# A nanobody against 2-isopropylmalate synthase

The target is 2-isopropylmalate synthase from Enterobacteriaceae, possibly a single domain of it: MARIKTAPRQLLDYRTESQADGSLQLWARIQTQDGVITLQGKGNGLLSAAADAIKSRFALTLSIEDYHEHTLGRHSESRSAAYIRCIFRQGASHWGTGIDNDVSRASLQALLNALPVG

The starting nanobody is: QVQLVESGGGLVQAGGSLRLSCAASGRTSSLHSAGWFRQAPGKEREFVAAINMLIDRAYYADSVKGRFTISRDNAKNTVYLQMNSLKPEDTAVYYCAAGLRASGLRRPESYNYWGQGTQVTVSS

Residues are numbered sequentially along each chain, not by an antibody scheme. All structures and binding effects here come from prediction rather than measurement.

The target's site combines a loop carrying Asn44, helical residues including Leu46, Leu47, Ser48, Val103 and Ser104, and a strand running through Tyr67 and Glu69. The binder's CDR2 lies between the loop and the strand, CDR1 meets a helix, and CDR3 follows the strand. Framework residues also reach Asn44 and nearby Gly22.

## CDR2 and the Glu69 strand

Mutant 1 combines Met53Leu and Ser103Thr. The binder's Met53 only grazes target Asn44, Gly45 and Leu46, while its Ser103 rests against target Glu69. Is this pair likely to strengthen binding?

Prediction: Yes, likely, and it becomes the running best. Both new residues keep their predecessors' contacts. Binder Arg72 now packs against target Asn44, and binder Asn74 gains a backbone-to-backbone hydrogen bond with target Gly22. The binder may sit slightly differently, but neither mutation can be credited alone.

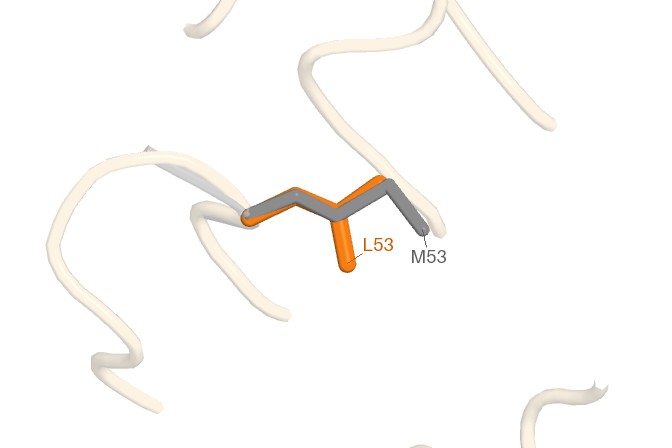
Met53Leu, with the old side chain gray and the new one orange; target residues, blue in these close-ups, are too distant to appear here. Throughout, dashed lines are the polar contacts of just the one model drawn; the text counts only contacts that most of the models share.

Mutant 2 is Arg101Ser, in CDR3. The arginine lies against target Glu69 and forms a salt bridge with it. Were the binder to carry serine, how would it fare against the running best?

Prediction: Likely on par, so arginine stays. Serine hydrogen-bonds to Glu69, trading one polar contact for another.

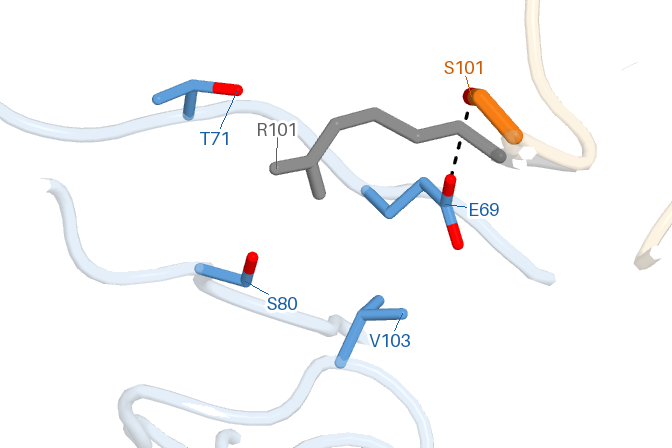
Arg101Ser beside target Glu69, Thr71, Ser80 and Val103.

Mutant 3, Arg101Gly, removes the same salt-bridging side chain altogether. Does this favour binding or disfavour it?

Prediction: Neither, it seems, and the running best is unchanged. Glycine hardly reaches target Glu69, so the salt bridge appears to add little, perhaps because pairing the charges only just repays the cost of taking them out of water.

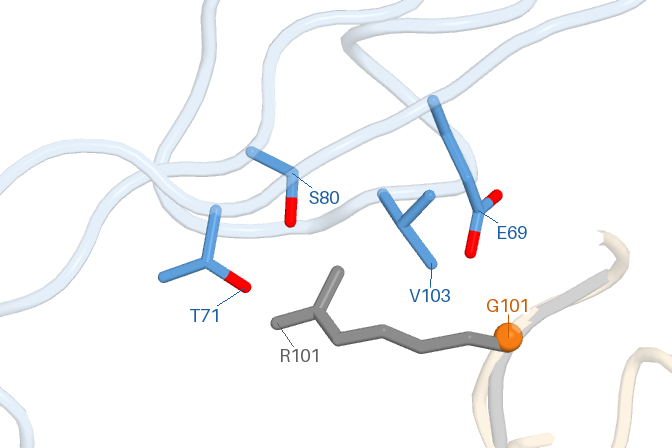
Arg101Gly beside target Glu69, Thr71, Ser80 and Val103.

## The Val103 helix and the Asn44 loop

Mutant 4 is His32Leu, in CDR1. The histidine packs against target Val103 and Ser104 and hydrogen-bonds to the serine. Is binding lost with this mutation?

Prediction: No, a gain is expected, and Leu32 is carried forward. Leucine keeps only the Val103 contact, while binder Thr103 picks up target His68. A well-fitting nonpolar partner for the valine may be worth more than the hydrogen bond.

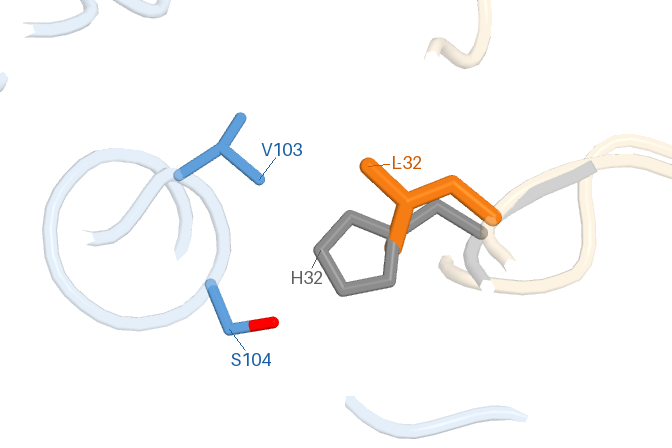
His32Leu with target Val103 and Ser104.

Mutant 5 is Asp56Ala, in CDR2. The aspartate both touches target Asn44 and hydrogen-bonds to it. Compared with the running best, does the alanine version bind better?

Prediction: No, modelled binding declines, and aspartate stays. Alanine still touches Asn44, but its methyl group cannot form the hydrogen bond, and binder Arg72 stops packing there too. Aspartate probably helps organise this polar cluster.

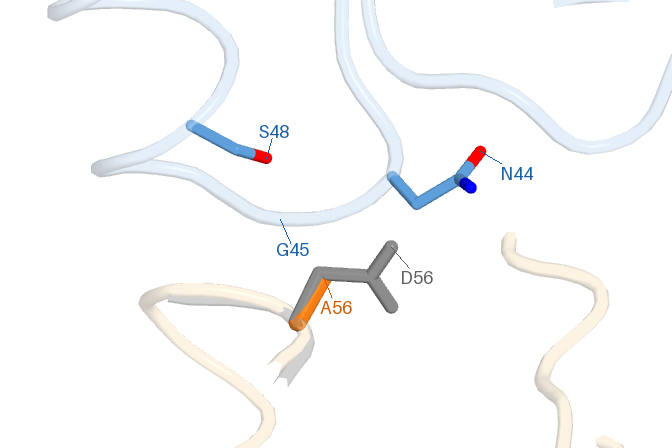
Asp56Ala with target Asn44, Gly45 and Ser48.

## Around Leu46, Tyr67 and Val103

Mutant 6 is Leu54Arg, in CDR2. The leucine's backbone hydrogen-bonds to the backbone of target Leu46, Leu47 and Ser48, and the residue packs against Leu46, Leu47 and Tyr67. Is arginine likely to strengthen binding?

Prediction: No, it probably weakens it greatly, and leucine stays. The mutant cannot be placed reliably on the target, so its contacts are unknown. A long, charged side chain is presumably a poor match for these hydrophobic neighbours.

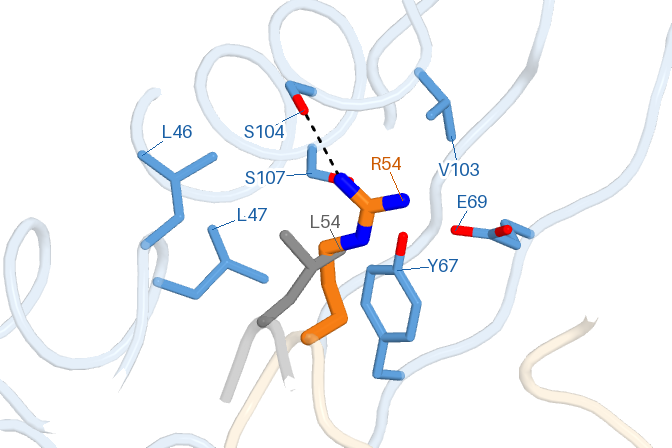
Leu54Arg among target Leu46, Leu47, Tyr67, Glu69, Val103, Ser104 and Ser107.

Mutant 7 is Leu32Met, replacing the binder leucine that rests on target Val103. How would the methionine version fare against the running best?

Prediction: Likely worse, so Leu32 remains. Methionine also packs against Val103, and the contacts do not explain the decline. Its flexible, unbranched chain may fit less snugly.

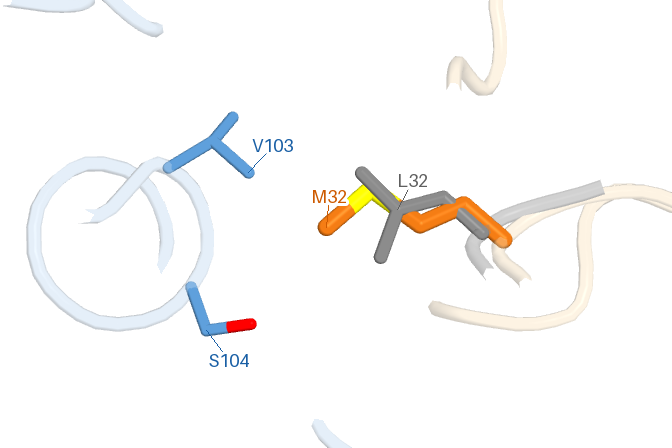
Leu32Met with target Val103 and Ser104.

Mutant 8 is Asn52Leu, in CDR2, where the asparagine only brushes target Tyr67. Does leucine favour binding or disfavour it?

Prediction: The model favours it, and this becomes the running best. Leu52 packs against Tyr67, plausibly giving the aromatic ring a better nonpolar partner. Other contacts shift as well: binder Leu32 and Ala102 now pack against target Glu69, and binder Asp73 against target Gly22, while binder Thr103 leaves target His68 and Glu69.

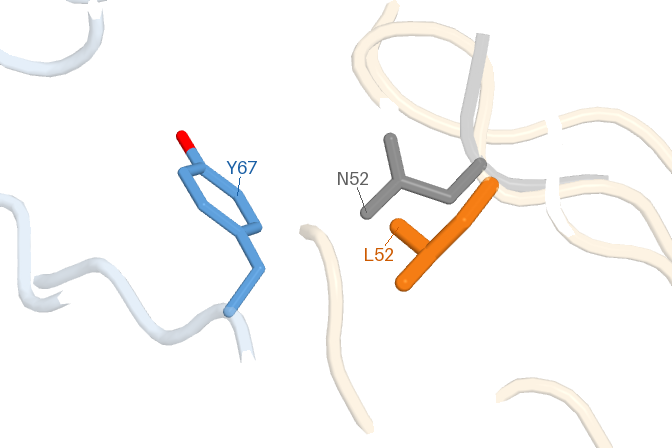
Asn52Leu beside target Tyr67.

## The Tyr67 strand and the Leu46 helix

Mutant 9 is Ala102Arg, in CDR3. The alanine sits against target Tyr67 and Glu69, and its backbone hydrogen-bonds to Glu69. Is binding lost with arginine here?

Prediction: Yes, computed binding falls sharply, and alanine stays. Arginine packs against target Tyr67 and His68, hydrogen-bonding to His68 and the Tyr67 backbone, but gives up Glu69. Binder Arg101 loses its packing and backbone hydrogen bond with Glu69, and binder Leu32 leaves target Val103. The bulky side chain seems to win its own contacts by displacing its neighbours.

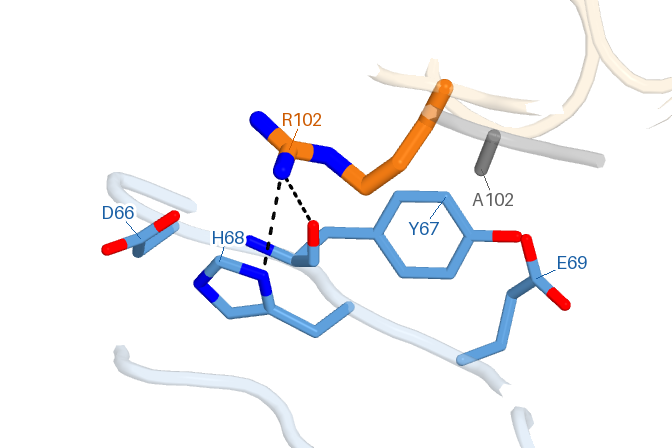
Ala102Arg along target Asp66, Tyr67, His68 and Glu69.

Mutant 10 is Leu54Pro. This binder leucine bonds to the backbone of target Leu46 through Ser48 and nestles against Leu46, Leu47 and Tyr67. Does the proline version improve on the running best?

Prediction: No, a large decline is expected, and leucine is kept. The backbone hydrogen bonds survive, as does packing against Leu47 and Tyr67. Packing against Leu46 disappears, however, and binder Arg101 no longer packs against target Glu69. The backbone bonds alone appear insufficient: proline fills less of the space and may also constrain the loop.

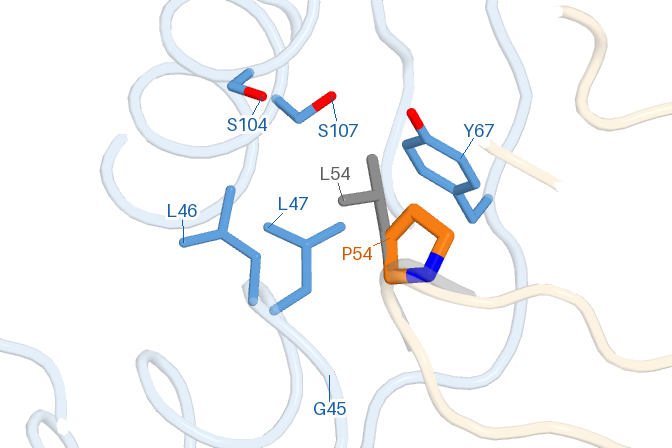
Leu54Pro among target Gly45, Leu46, Leu47, Tyr67, Ser104 and Ser107.

Mutant 11 is Arg101Leu. In the running best, this binder arginine packs against target Glu69, forms a salt bridge with it and hydrogen-bonds to its backbone. Is leucine likely to strengthen binding?

Prediction: No, it probably weakens it, so arginine remains. Leucine makes scant contact with Glu69. Since glycine and serine were tolerated, the lost salt bridge is unlikely to be the whole reason. A greasy side chain may suit this polar spot poorly, or arginine may matter more now than in the earlier design.

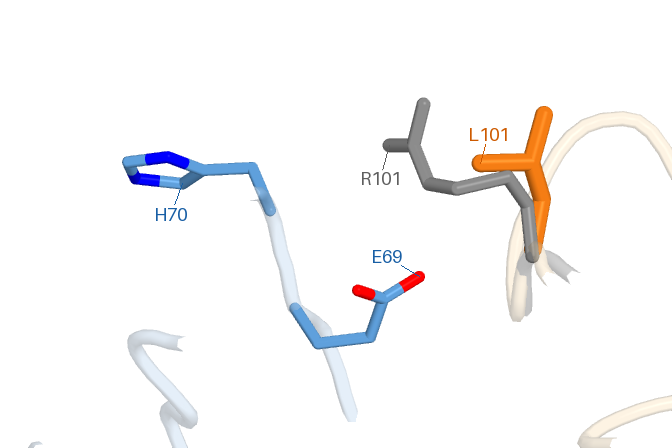
Arg101Leu beside target Glu69 and His70.

Mutant 12 combines Leu54Met and Ala102Met. Binder Leu54 holds the target's Leu46 helix and touches Tyr67, while binder Ala102 lies against Tyr67 and Glu69, with a backbone hydrogen bond to the latter. How would the double mutant fare?

Prediction: Likely far worse than the running best, and neither mutation is kept. Met54 retains leucine's contacts and adds target Val103 and Ser104. Met102 still packs against Tyr67 and Glu69 but loses the backbone hydrogen bond, and binder Arg101 loses its hold on Glu69. This resembles the disruption with Ala102Arg and suggests crowding at position 102, although the two mutations' effects cannot be separated.

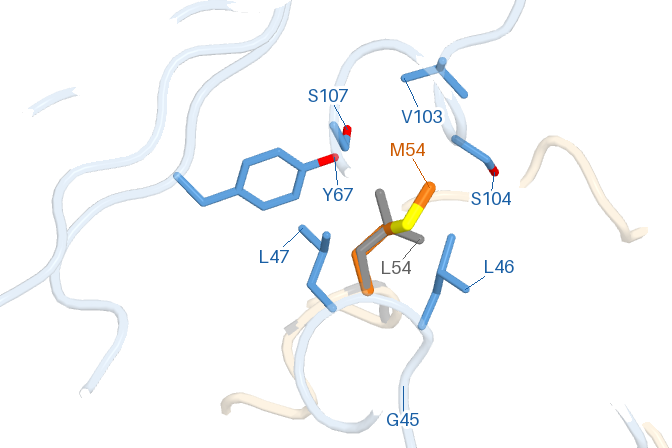
Leu54Met among target Gly45, Leu46, Leu47, Tyr67, Val103, Ser104 and Ser107.

## Contacts with Asn44 and Val103

Mutant 13 is Asp56Gln, replacing the binder aspartate that touches and hydrogen-bonds to target Asn44. Does glutamine favour binding or disfavour it?

Prediction: The model strongly disfavours it, and aspartate stays. No dependable bound arrangement emerges, so contacts cannot explain the result. Glutamine can form hydrogen bonds, but it is longer and uncharged, which suggests that aspartate's reach or charge matters.

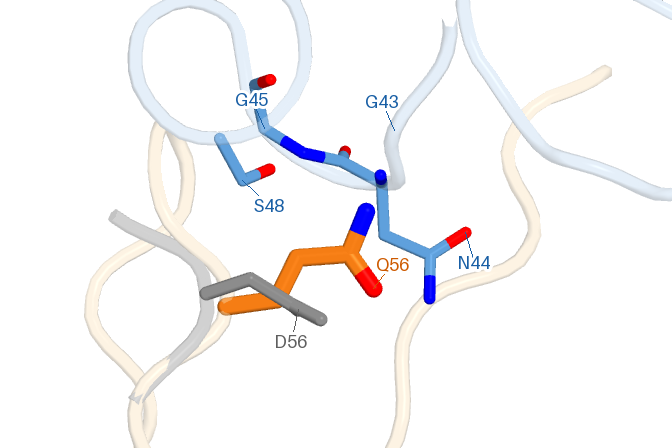
Asp56Gln laid onto the earlier design's pose, with target Gly43, Asn44, Gly45 and Ser48.

Mutant 14 combines Leu32Phe and Asp56Tyr. Binder Leu32 packs against target Glu69 and Val103, and binder Asp56 touches and hydrogen-bonds to target Asn44. Is binding lost with the two aromatic residues?

Prediction: Yes, modelled binding drops steeply, and neither is adopted. Phe32 keeps only Val103, and Tyr56 touches Asn44 without the hydrogen bond. Binder Arg72 loses its packing and hydrogen bond with Asn44, and binder Arg101 its bond to the target's Glu69 backbone. Either ring, or both, may be too large.

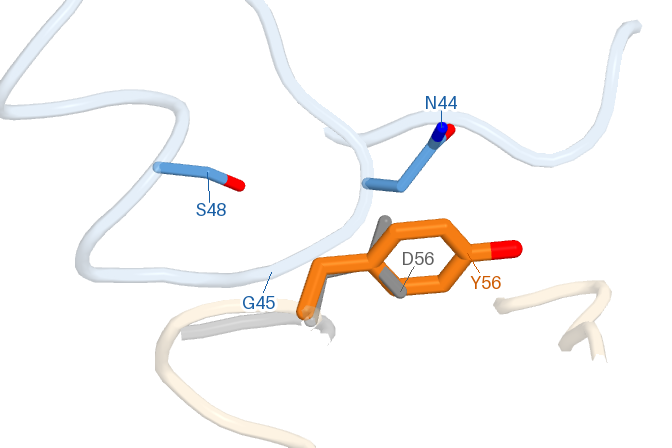
Asp56Tyr with target Asn44, Gly45 and Ser48.

Mutant 15 is Leu32Thr, at the binder position spanning target Glu69 and Val103. Compared with the running best, does the threonine version bind better?

Prediction: No, it is expected to bind far worse, and leucine stays. Threonine touches only Val103. Binder Leu54 also loses target Tyr67, binder Asp73 loses target Gly22, and binder Arg101 loses its bond to the Glu69 backbone. The shorter, more polar side chain may provide too little support, letting the binder shift.

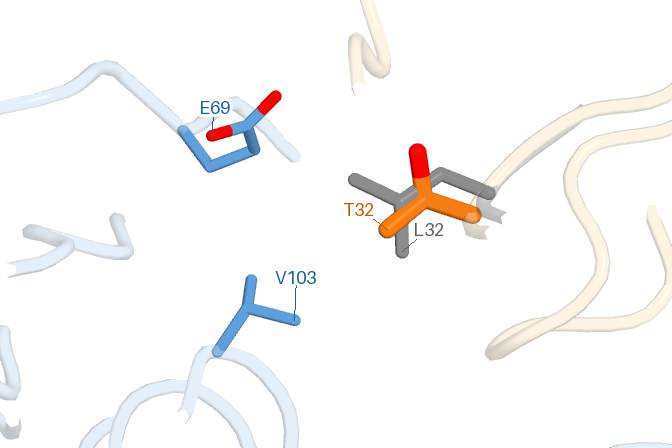
Leu32Thr with target Glu69 and Val103.

## What the target wants

The overall best is mutant 8, carrying His32Leu, Asn52Leu, Met53Leu and Ser103Thr. It is predicted to bind far better than the starting nanobody, with a confidently modelled interface.

Its sequence is: QVQLVESGGGLVQAGGSLRLSCAASGRTSSLLSAGWFRQAPGKEREFVAAILLLIDRAYYADSVKGRFTISRDNAKNTVYLQMNSLKPEDTAVYYCAAGLRATGLRRPESYNYWGQGTQVTVSS

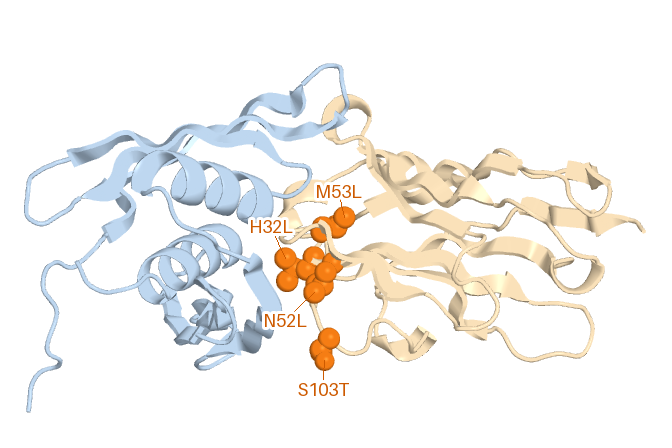
The whole final complex, with the target pale blue, the binder pale orange and the side chains that differ from the start as orange spheres.

The predictions favour leucine at three binder positions: 54 against target Leu46, Leu47 and Tyr67, 52 against Tyr67, and 32 against Val103 and Glu69. Shape seems to matter alongside hydrophobicity, since methionine does not match leucine at 32. Position 54 also supplies backbone hydrogen bonds to the target's helix.

At target Asn44, the predictions favour the short, acidic Asp56, accompanied by the binder's Arg72 and Asn74. These two framework residues are unchanged throughout, as are binder Ile55 and Arg57 along the target's strand, so their alternatives are untested. In CDR3, position 102 appears to need a small residue that lets its backbone reach target Glu69, while 101 accepts arginine and, in an earlier design, serine or glycine.

The substitutions to avoid, on these predictions, are arginine or proline at binder position 54, methionine or threonine at 32, alanine or glutamine at 56, leucine at 101 and bulky side chains at 102.